Mutations in a minibinder against a bacterial nuclear transport factor 2 family protein

The target is a bacterial nuclear transport factor 2 family protein, or possibly one domain of it.

Target sequence: MPSHEEAIALFARRRDAWLGEDVDAYLALWAEDMTFQSPVHESPLRGRAAFGELVRRSFAFSRPVAFEFTHIAVHGATVLAEWKIAIERRDGGRRIEWWGMSVAEIHDGLIHTWREYWNPAVFTL

Starting binder sequence: SEEEEDREFAEAAADKIMLIVVMYPDEEEMDRARDKVIEAFVDSSGDDDELFEERLELLEEEMGGDDEIDREVLERIVEARGRR

In silico complex, binder last:
Amino acid sequence: MPSHEEAIALFARRRDAWLGEDVDAYLALWAEDMTFQSPVHESPLRGRAAFGELVRRSFAFSRPVAFEFTHIAVHGATVLAEWKIAIERRDGGRRIEWWGMSVAEIHDGLIHTWREYWNPAVFTL
Amino acid sequence: SEEEEDREFAEAAADKIMLIVVMYPDEEEMDRARDKVIEAFVDSSGDDDELFEERLELLEEEMGGDDEIDREVLERIVEARGRR
Repeated sequence: MPSHEEAIALFARRRDAWLGEDVDAYLALWAEDMTFQSPVHESPLRGRAAFGELVRRSFAFSRPVAFEFTHIAVHGATVLAEWKIAIERRDGGRRIEWWGMSVAEIHDGLIHTWREYWNPAVFTL
Repeated sequence: SEEEEDREFAEAAADKIMLIVVMYPDEEEMDRARDKVIEAFVDSSGDDDELFEERLELLEEEMGGDDEIDREVLERIVEARGRR
């Protein structure tokens, strides 16, 4: 079960790996059988291999600009986080940013589940 | 101005298309989400062909059009407009 300090350190490594586009370092923070869910997923994405394919695609089409975990609360193995994130097109372009809340389960220093909640209106024209 | 509004609209469409590509893991779900943006883009100009063409030109500029994904979206917008 993570301490508050351990959760902060884990998410700092996550931020740094993502901003540095270090796919191996980023994926190493997740359990092999992890799940990832957001408001736009009909069902959770399952497994680090499938998650890695999405992460690589994200870096192929966008540049990470900002990633900040603004609040972190720990209760047992459950971690609640508020965050802000920003990307832009790699060929130059506008900064796209949003923010949300997540519920994570963390065991043995790894993220096993990540469910995030944010306003899906960012996908409506 | 009208030009500013058209540019902002095209920019928003380009941004939403990119977000869909980077966030949707399932190809069928990604395609459905993109189709909704395409339909909204086409519907926004109603029967005004001049407005549609101006916005399409701006969208093409914003997306760059250098890869297959961008070309496919632009082709589908033209196809959807023709079905009106």

All structures here, and all judgments of whether a mutation helps binding, are computed rather than measured.

The first variant changes binder methionine 23 to asparagine. Met23, in the first helix, lies against the target's Trp98, Trp118 and Phe123 and hydrogen bonds through its backbone to His41. Following this mutation, the binder is predicted to bind far more weakly. It has no reliable placement on the target, probably because a short, polar amide cannot replace a flexible, nonpolar chain among aromatic rings.

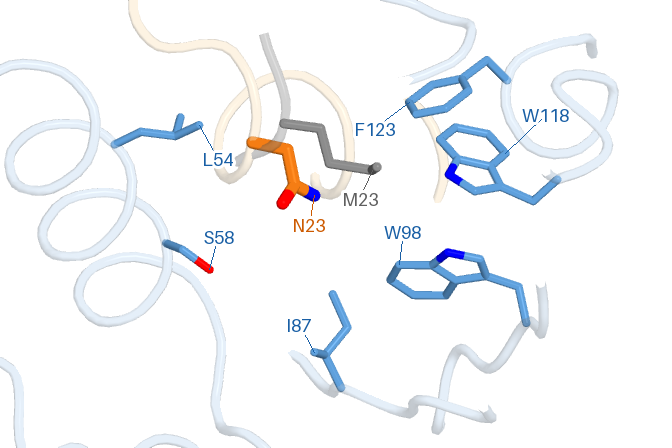
Methionine 23 to asparagine, overlaid on the earlier pose near target Trp98, Trp118 and Phe123, with the old side chain gray, the new one orange and target residues blue. Each close-up shows one of several predicted models, with close polar atoms joined by dashes; the text goes by what most predictions agree on, which may be fewer bonds.

In the same helix, valine 21 becomes isoleucine. Val21 touches target Phe61, and its backbone hydrogen bonds to Arg57. The variant likely ranks alongside the starting design and is not kept. Ile21 makes the same contacts, so the extra carbon appears to fit without adding much.

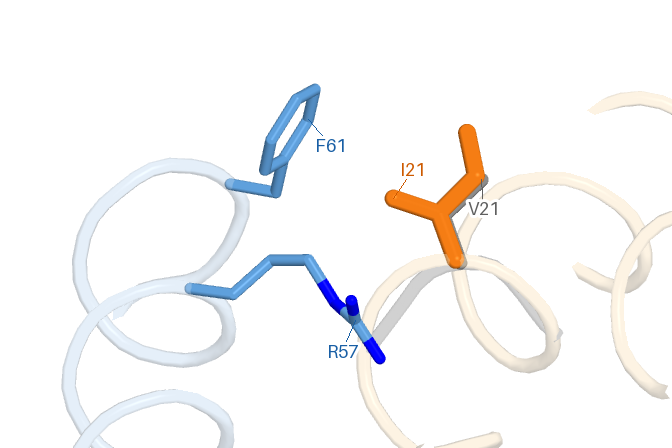
Valine 21 to isoleucine, beside target Arg57 and Phe61.

Another variant changes lysine 16 to leucine. This first-helix lysine runs along target Val122, Phe123, Thr124 and Leu125, hydrogen bonding to the backbone of Val122. The predicted outcome is a steep decline, with no dependable bound structure. Leucine is hydrophobic, but lacks the reach and terminal amine that probably suit lysine to this stretch.

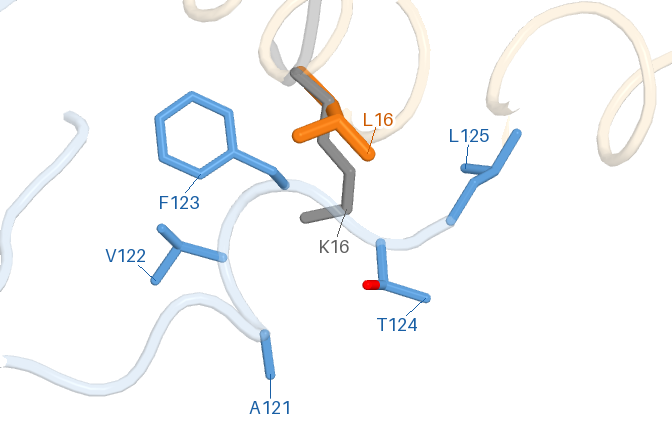
Lysine 16 to leucine, overlaid on the earlier pose along target Val122 to Leu125.

Four mutations come together: valine 21 to isoleucine, valine 22 to isoleucine, glutamate 28 to arginine and methionine 63 to isoleucine. Val21 meets target Arg57 and Phe61, Val22 touches Ser58, Glu28 has no consistent partner, and Met63 grazes Arg89 and Asp91. With these in place, the modelled binder plausibly binds better, and it becomes the best design so far, carrying all four forward. Ile21 now also rests against Arg57 and Ile22 reaches Phe61, while positions 28 and 63 remain peripheral. Binder Glu11 loses a backbone hydrogen bond to target Arg94, and Met18 leaves target Ile96. Fuller packing around Phe61 could explain the gain, but Ile21 alone was neutral and no single mutation can be credited.

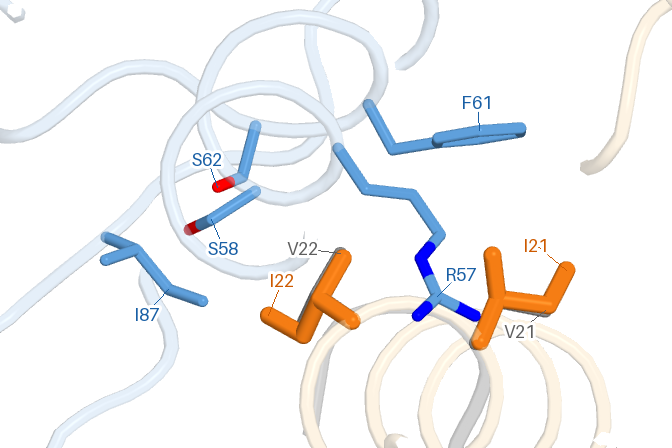
Valines 21 and 22 to isoleucine, near target Arg57, Ser58 and Phe61.

Methionine 23 to asparagine is tried on this new background, where Met23 contacts target His41, Trp118 and Phe123. The prediction is a probable severe impairment. The complex again cannot be modelled reliably, suggesting that the neighboring isoleucines do not compensate for losing the methionine.

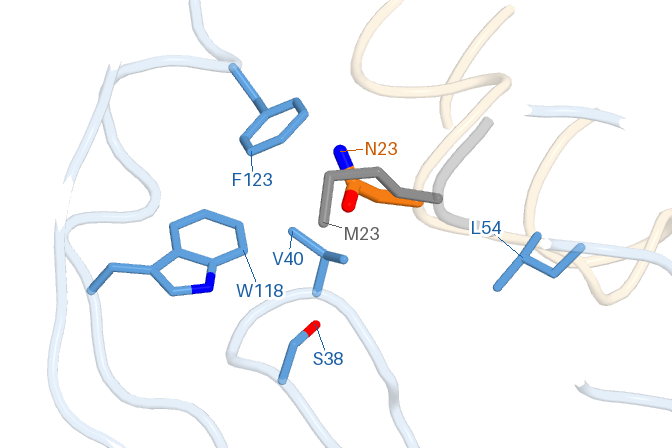
Methionine 23 to asparagine, overlaid on the earlier pose near target Trp118 and Phe123.

In the second helix, alanine 40, which touches target Leu125, changes to methionine. Given this mutation, binding is expected to be greatly diminished. No convincing binding arrangement emerges. The space beside Leu125 may admit only a small side chain.

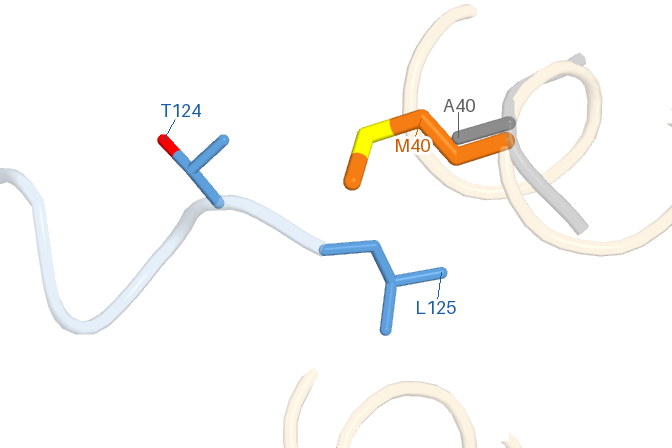
Alanine 40 to methionine, overlaid on the earlier pose beside target Thr124 and Leu125.

Arginine 32, in that helix, forms a salt bridge with target Glu42 and is changed to lysine. Afterward, the binder is predicted to bind about as strongly as before, and the arginine stays. Lys32 has no lasting target contact, while binder Glu11 regains its backbone bond to target Arg94 and Met23 returns to target Trp98. The salt bridge seems dispensable, though these gains could mask a cost.

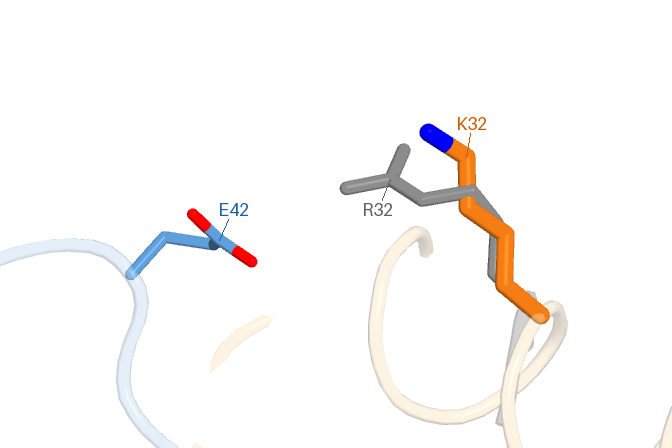
Arginine 32 to lysine, with target Glu42.

Nearby, glutamate 29 becomes tyrosine. Glu29 sits against target Glu42 despite their shared negative charge. This variant likely ranks far below the best design so far, and its position on the target is uncertain. Removing a repulsion might seem helpful, but the ring may crowd this loop. In the starting model Glu29 also hydrogen bonds to the backbone of Glu42, so it may do more than its charge suggests.

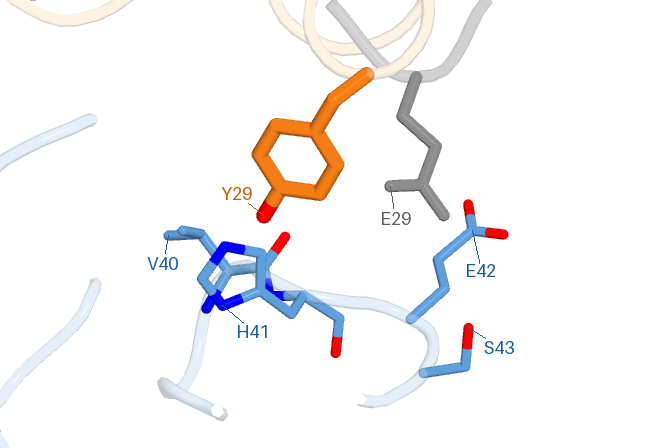
Glutamate 29 to tyrosine, overlaid on the earlier pose by target Val40 to Ser43.

Back in the first helix, methionine 18 changes to leucine. Met18 nestles among target Phe61, Ile87 and Arg89. The computed outcome is a large decline, leaving no trustworthy model of the complex. Both residues are hydrophobic, so shape is the likelier cause: branched leucine may not fit where the slender methionine does.

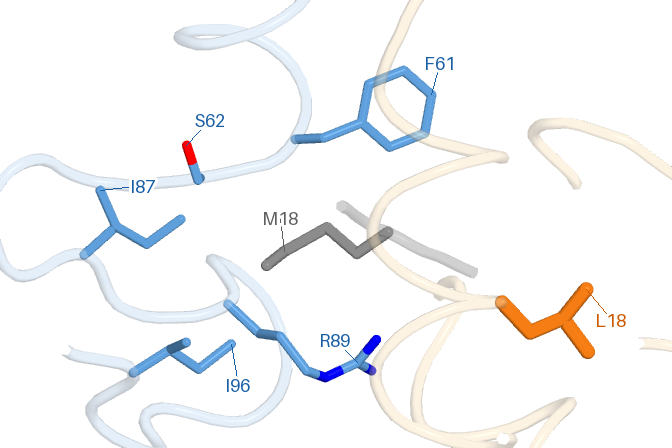
Methionine 18 to leucine, overlaid on the earlier pose among target Phe61, Ile87 and Arg89.

One variant combines arginine 32 to methionine, glutamate 62 to alanine, glycine 64 to valine and aspartate 67 to asparagine. Arg32 pairs with target Glu42, the backbone of Glu62 bonds to Arg89, Gly64 has no regular contact, and Asp67 touches Phe61. With these in place, predicted binding is plausibly the same, and the set is not retained. Met32 loses Glu42, Ala62 and Val64 only brush the target around Arg89, and Asn67 stays on Phe61. Binder Ala14 gains a backbone hydrogen bond to target Arg89. These sites appear tolerant, although opposing effects could cancel.

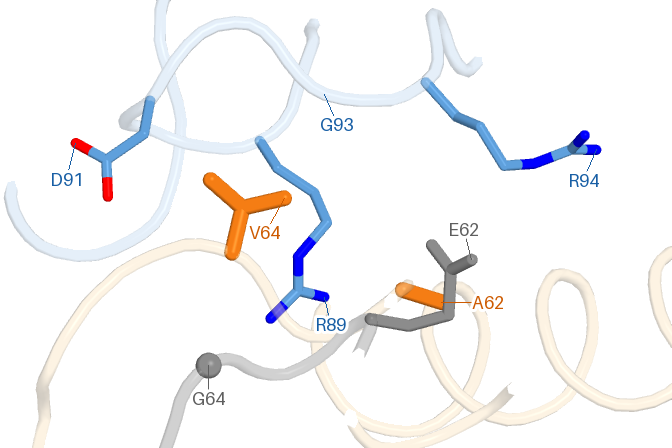
Glutamate 62 to alanine and glycine 64 to valine, near target Arg89 and Asp91.

In the loop after the first helix, tyrosine 24 becomes proline. Tyr24 leans on target Val40 and makes a backbone hydrogen bond to Arg57. The prediction is a probable major impairment. Pro24 keeps the hydrogen bond but loses Val40, while binder Asp67 leaves target Phe61 and Met18 regains target Ile96. Losing the aromatic ring and constraining the loop may both contribute.

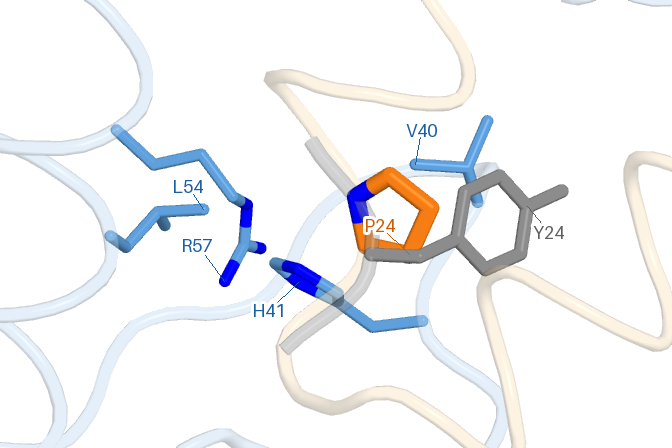
Tyrosine 24 to proline, near target Val40 and Arg57.

Isoleucine 22 to valine, methionine 23 to histidine, aspartate 66 to glutamate and aspartate 67 to histidine are made together. Ile22 touches target Ser58 and Phe61, Met23 meets His41, Trp118 and Phe123, Asp66 has no stable partner, and Asp67 touches Phe61. Given these mutations, binding is expected to fall sharply, and no reliable complex is found. The polar His23 is a reasonable suspect after the asparagine results, but its effect is not isolated.

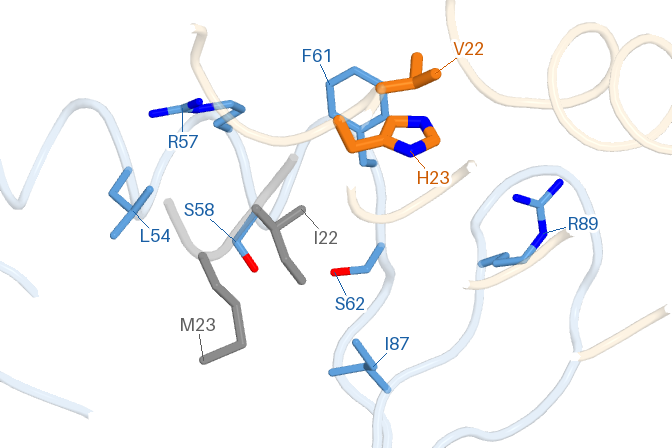
Methionine 23 to histidine and isoleucine 22 to valine, overlaid on the earlier pose near target Leu54, Ser58 and Phe61.

In the fourth helix, aspartate 70 changes to tyrosine. Asp70 paired with target Arg89 in the starting design, but now lies near the similarly charged Asp91. Following this mutation, the binder is predicted to bind more strongly, making it the best design so far. Tyr70 rests against target Phe61, so the gain probably reflects added aromatic packing, relief of repulsion, or both.

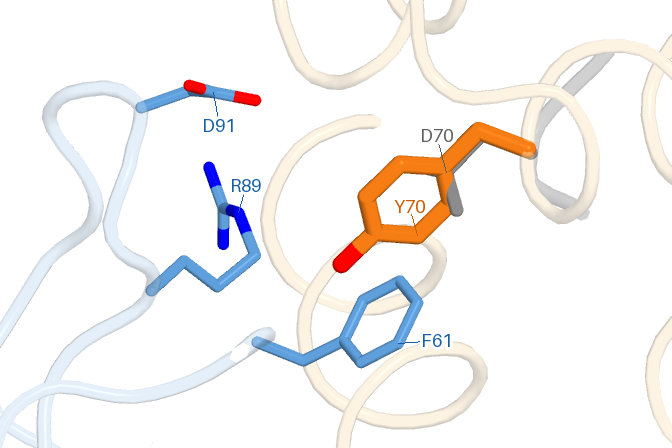
Aspartate 70 to tyrosine, with target Phe61, Arg89 and Asp91.

Aspartate 67 to asparagine is now tested alone, at the loop position touching target Phe61. The variant likely ranks above the best design so far as a binder, and takes its place. Asn67 touches the same residue, so the contacts do not explain the gain. A neutral amide may be easier to bury beside the ring, though this mutation brought no net benefit in the earlier combination, which lacked Tyr70.

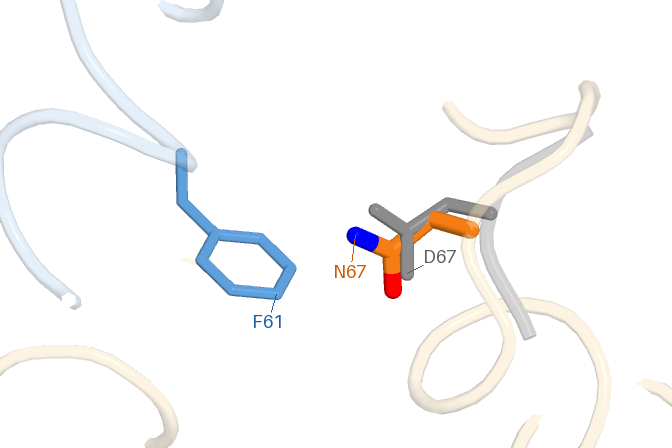
Aspartate 67 to asparagine, beside target Phe61.

Another variant combines glutamate 11 to aspartate, leucine 19 to phenylalanine, isoleucine 22 to histidine and glutamate 62 to aspartate. Glu11 and Glu62 form salt bridges with target Arg94 and Arg89 respectively, Leu19 touches Trp98 and Phe123, and Ile22 touches Ser58 and Phe61. The predicted outcome is a large decline. Asp11 still touches Arg94 without the salt bridge, Asp62 keeps its bridge, and Phe19 adds Trp118. His22 trades Phe61 for Ile87 and hydrogen bonds with Ser58 and Ser62. Meanwhile binder Lys16 loses its packing against target Val122, and Ile20 and Met23 leave target Phe123. The new contacts may come at the expense of the first helix's fit, but no one mutation can be blamed.

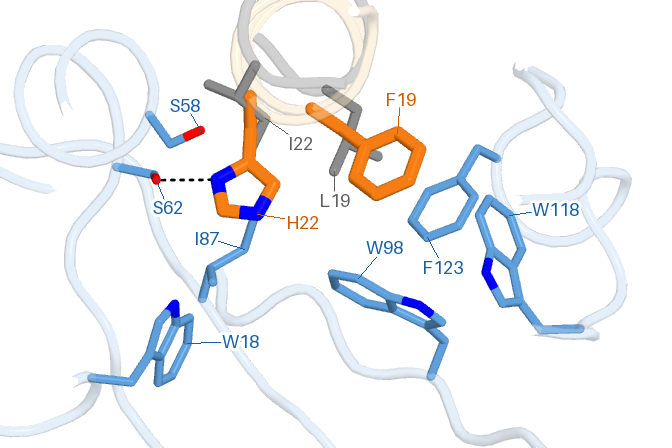
Isoleucine 22 to histidine and leucine 19 to phenylalanine, near target Ser58, Ser62, Trp98, Trp118 and Phe123.

Glutamate 11 to serine, aspartate 15 to serine, glutamate 29 to aspartate and isoleucine 69 to phenylalanine are also tried as a group. Glu11 pairs with target Arg94, Asp15 pairs with Arg89 and Arg94 and touches Ile96, Glu29 hydrogen bonds to the backbone of Glu42, and Ile69 touches Phe61. With these in place, predicted binding is plausibly much worse, and the bound structure is unresolved. The serines remove charge partners for the arginines, but the shorter Asp29 or bulkier Phe69 could matter as much.

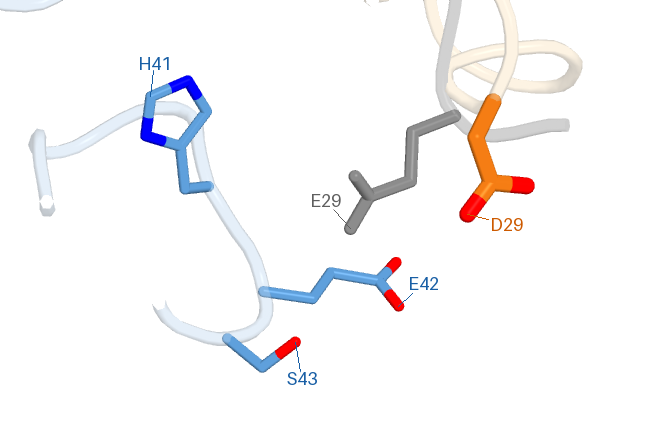
Glutamate 29 to aspartate, overlaid on the earlier pose near target His41, Glu42 and Ser43.

Proline 25, a loop residue lying against target His41 and Leu45, changes to alanine. The prediction is a probable severe impairment, with no credible placement of the binder. The proline ring likely supplies both nonpolar contact and a stiff turn beside Tyr24.

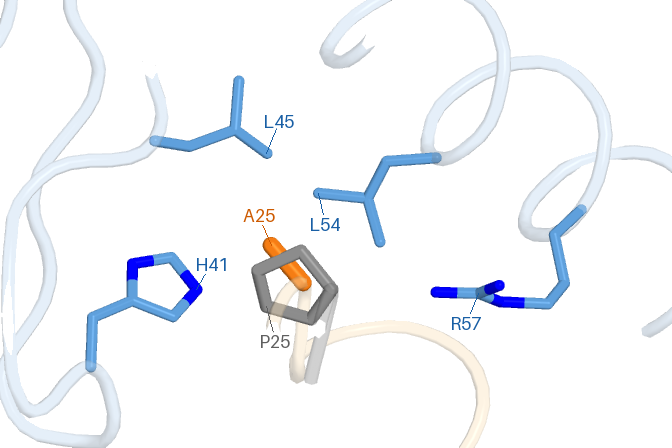
Proline 25 to alanine, overlaid on the earlier pose beside target His41 and Leu45.

The best design overall carries Ile21, Ile22, Arg28, Ile63, Asn67 and Tyr70. It is predicted to bind far better than the starting design, with a confidently modelled interface.

Final binder sequence: SEEEEDREFAEAAADKIMLIIIMYPDEREMDRARDKVIEAFVDSSGDDDELFEERLELLEEEIGGDNEIYREVLERIVEARGRR

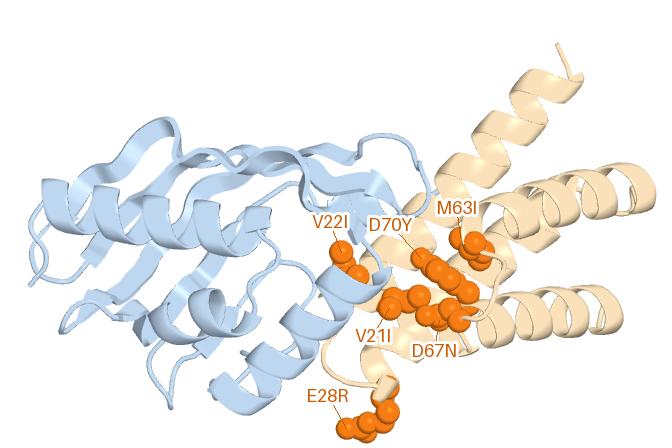
The final complex, with the target pale blue, the binder pale orange and side chains that differ from the start as orange spheres.

The predictions favor a binder whose first helix and following loop carry the interface with closely fitted side chains. That means slender, nonpolar methionines at 18 and 23, facing target Ile87 and the Trp118 and Phe123 pair respectively, and a long hydrogen-bond donor, Lys16, reaching the backbone of target Val122. Aromatic Tyr24 and rigid Pro25 cover the target loop from Val40 to Leu45, with Glu29 alongside and a small residue at 40 against target Leu125. Acidic residues at 11 and 15 complement target Arg89 and Arg94, though they were never changed alone.

The predicted gains cluster around target Phe61, which suits aliphatic residues at binder positions 21 and 22, a neutral amide at 67 and an aromatic ring at 70. Position 32 appears free to vary. The predictions argue against polar residues at 23, leucine at 16 or 18, added bulk at 29 or 40, proline at 24 and alanine at 25.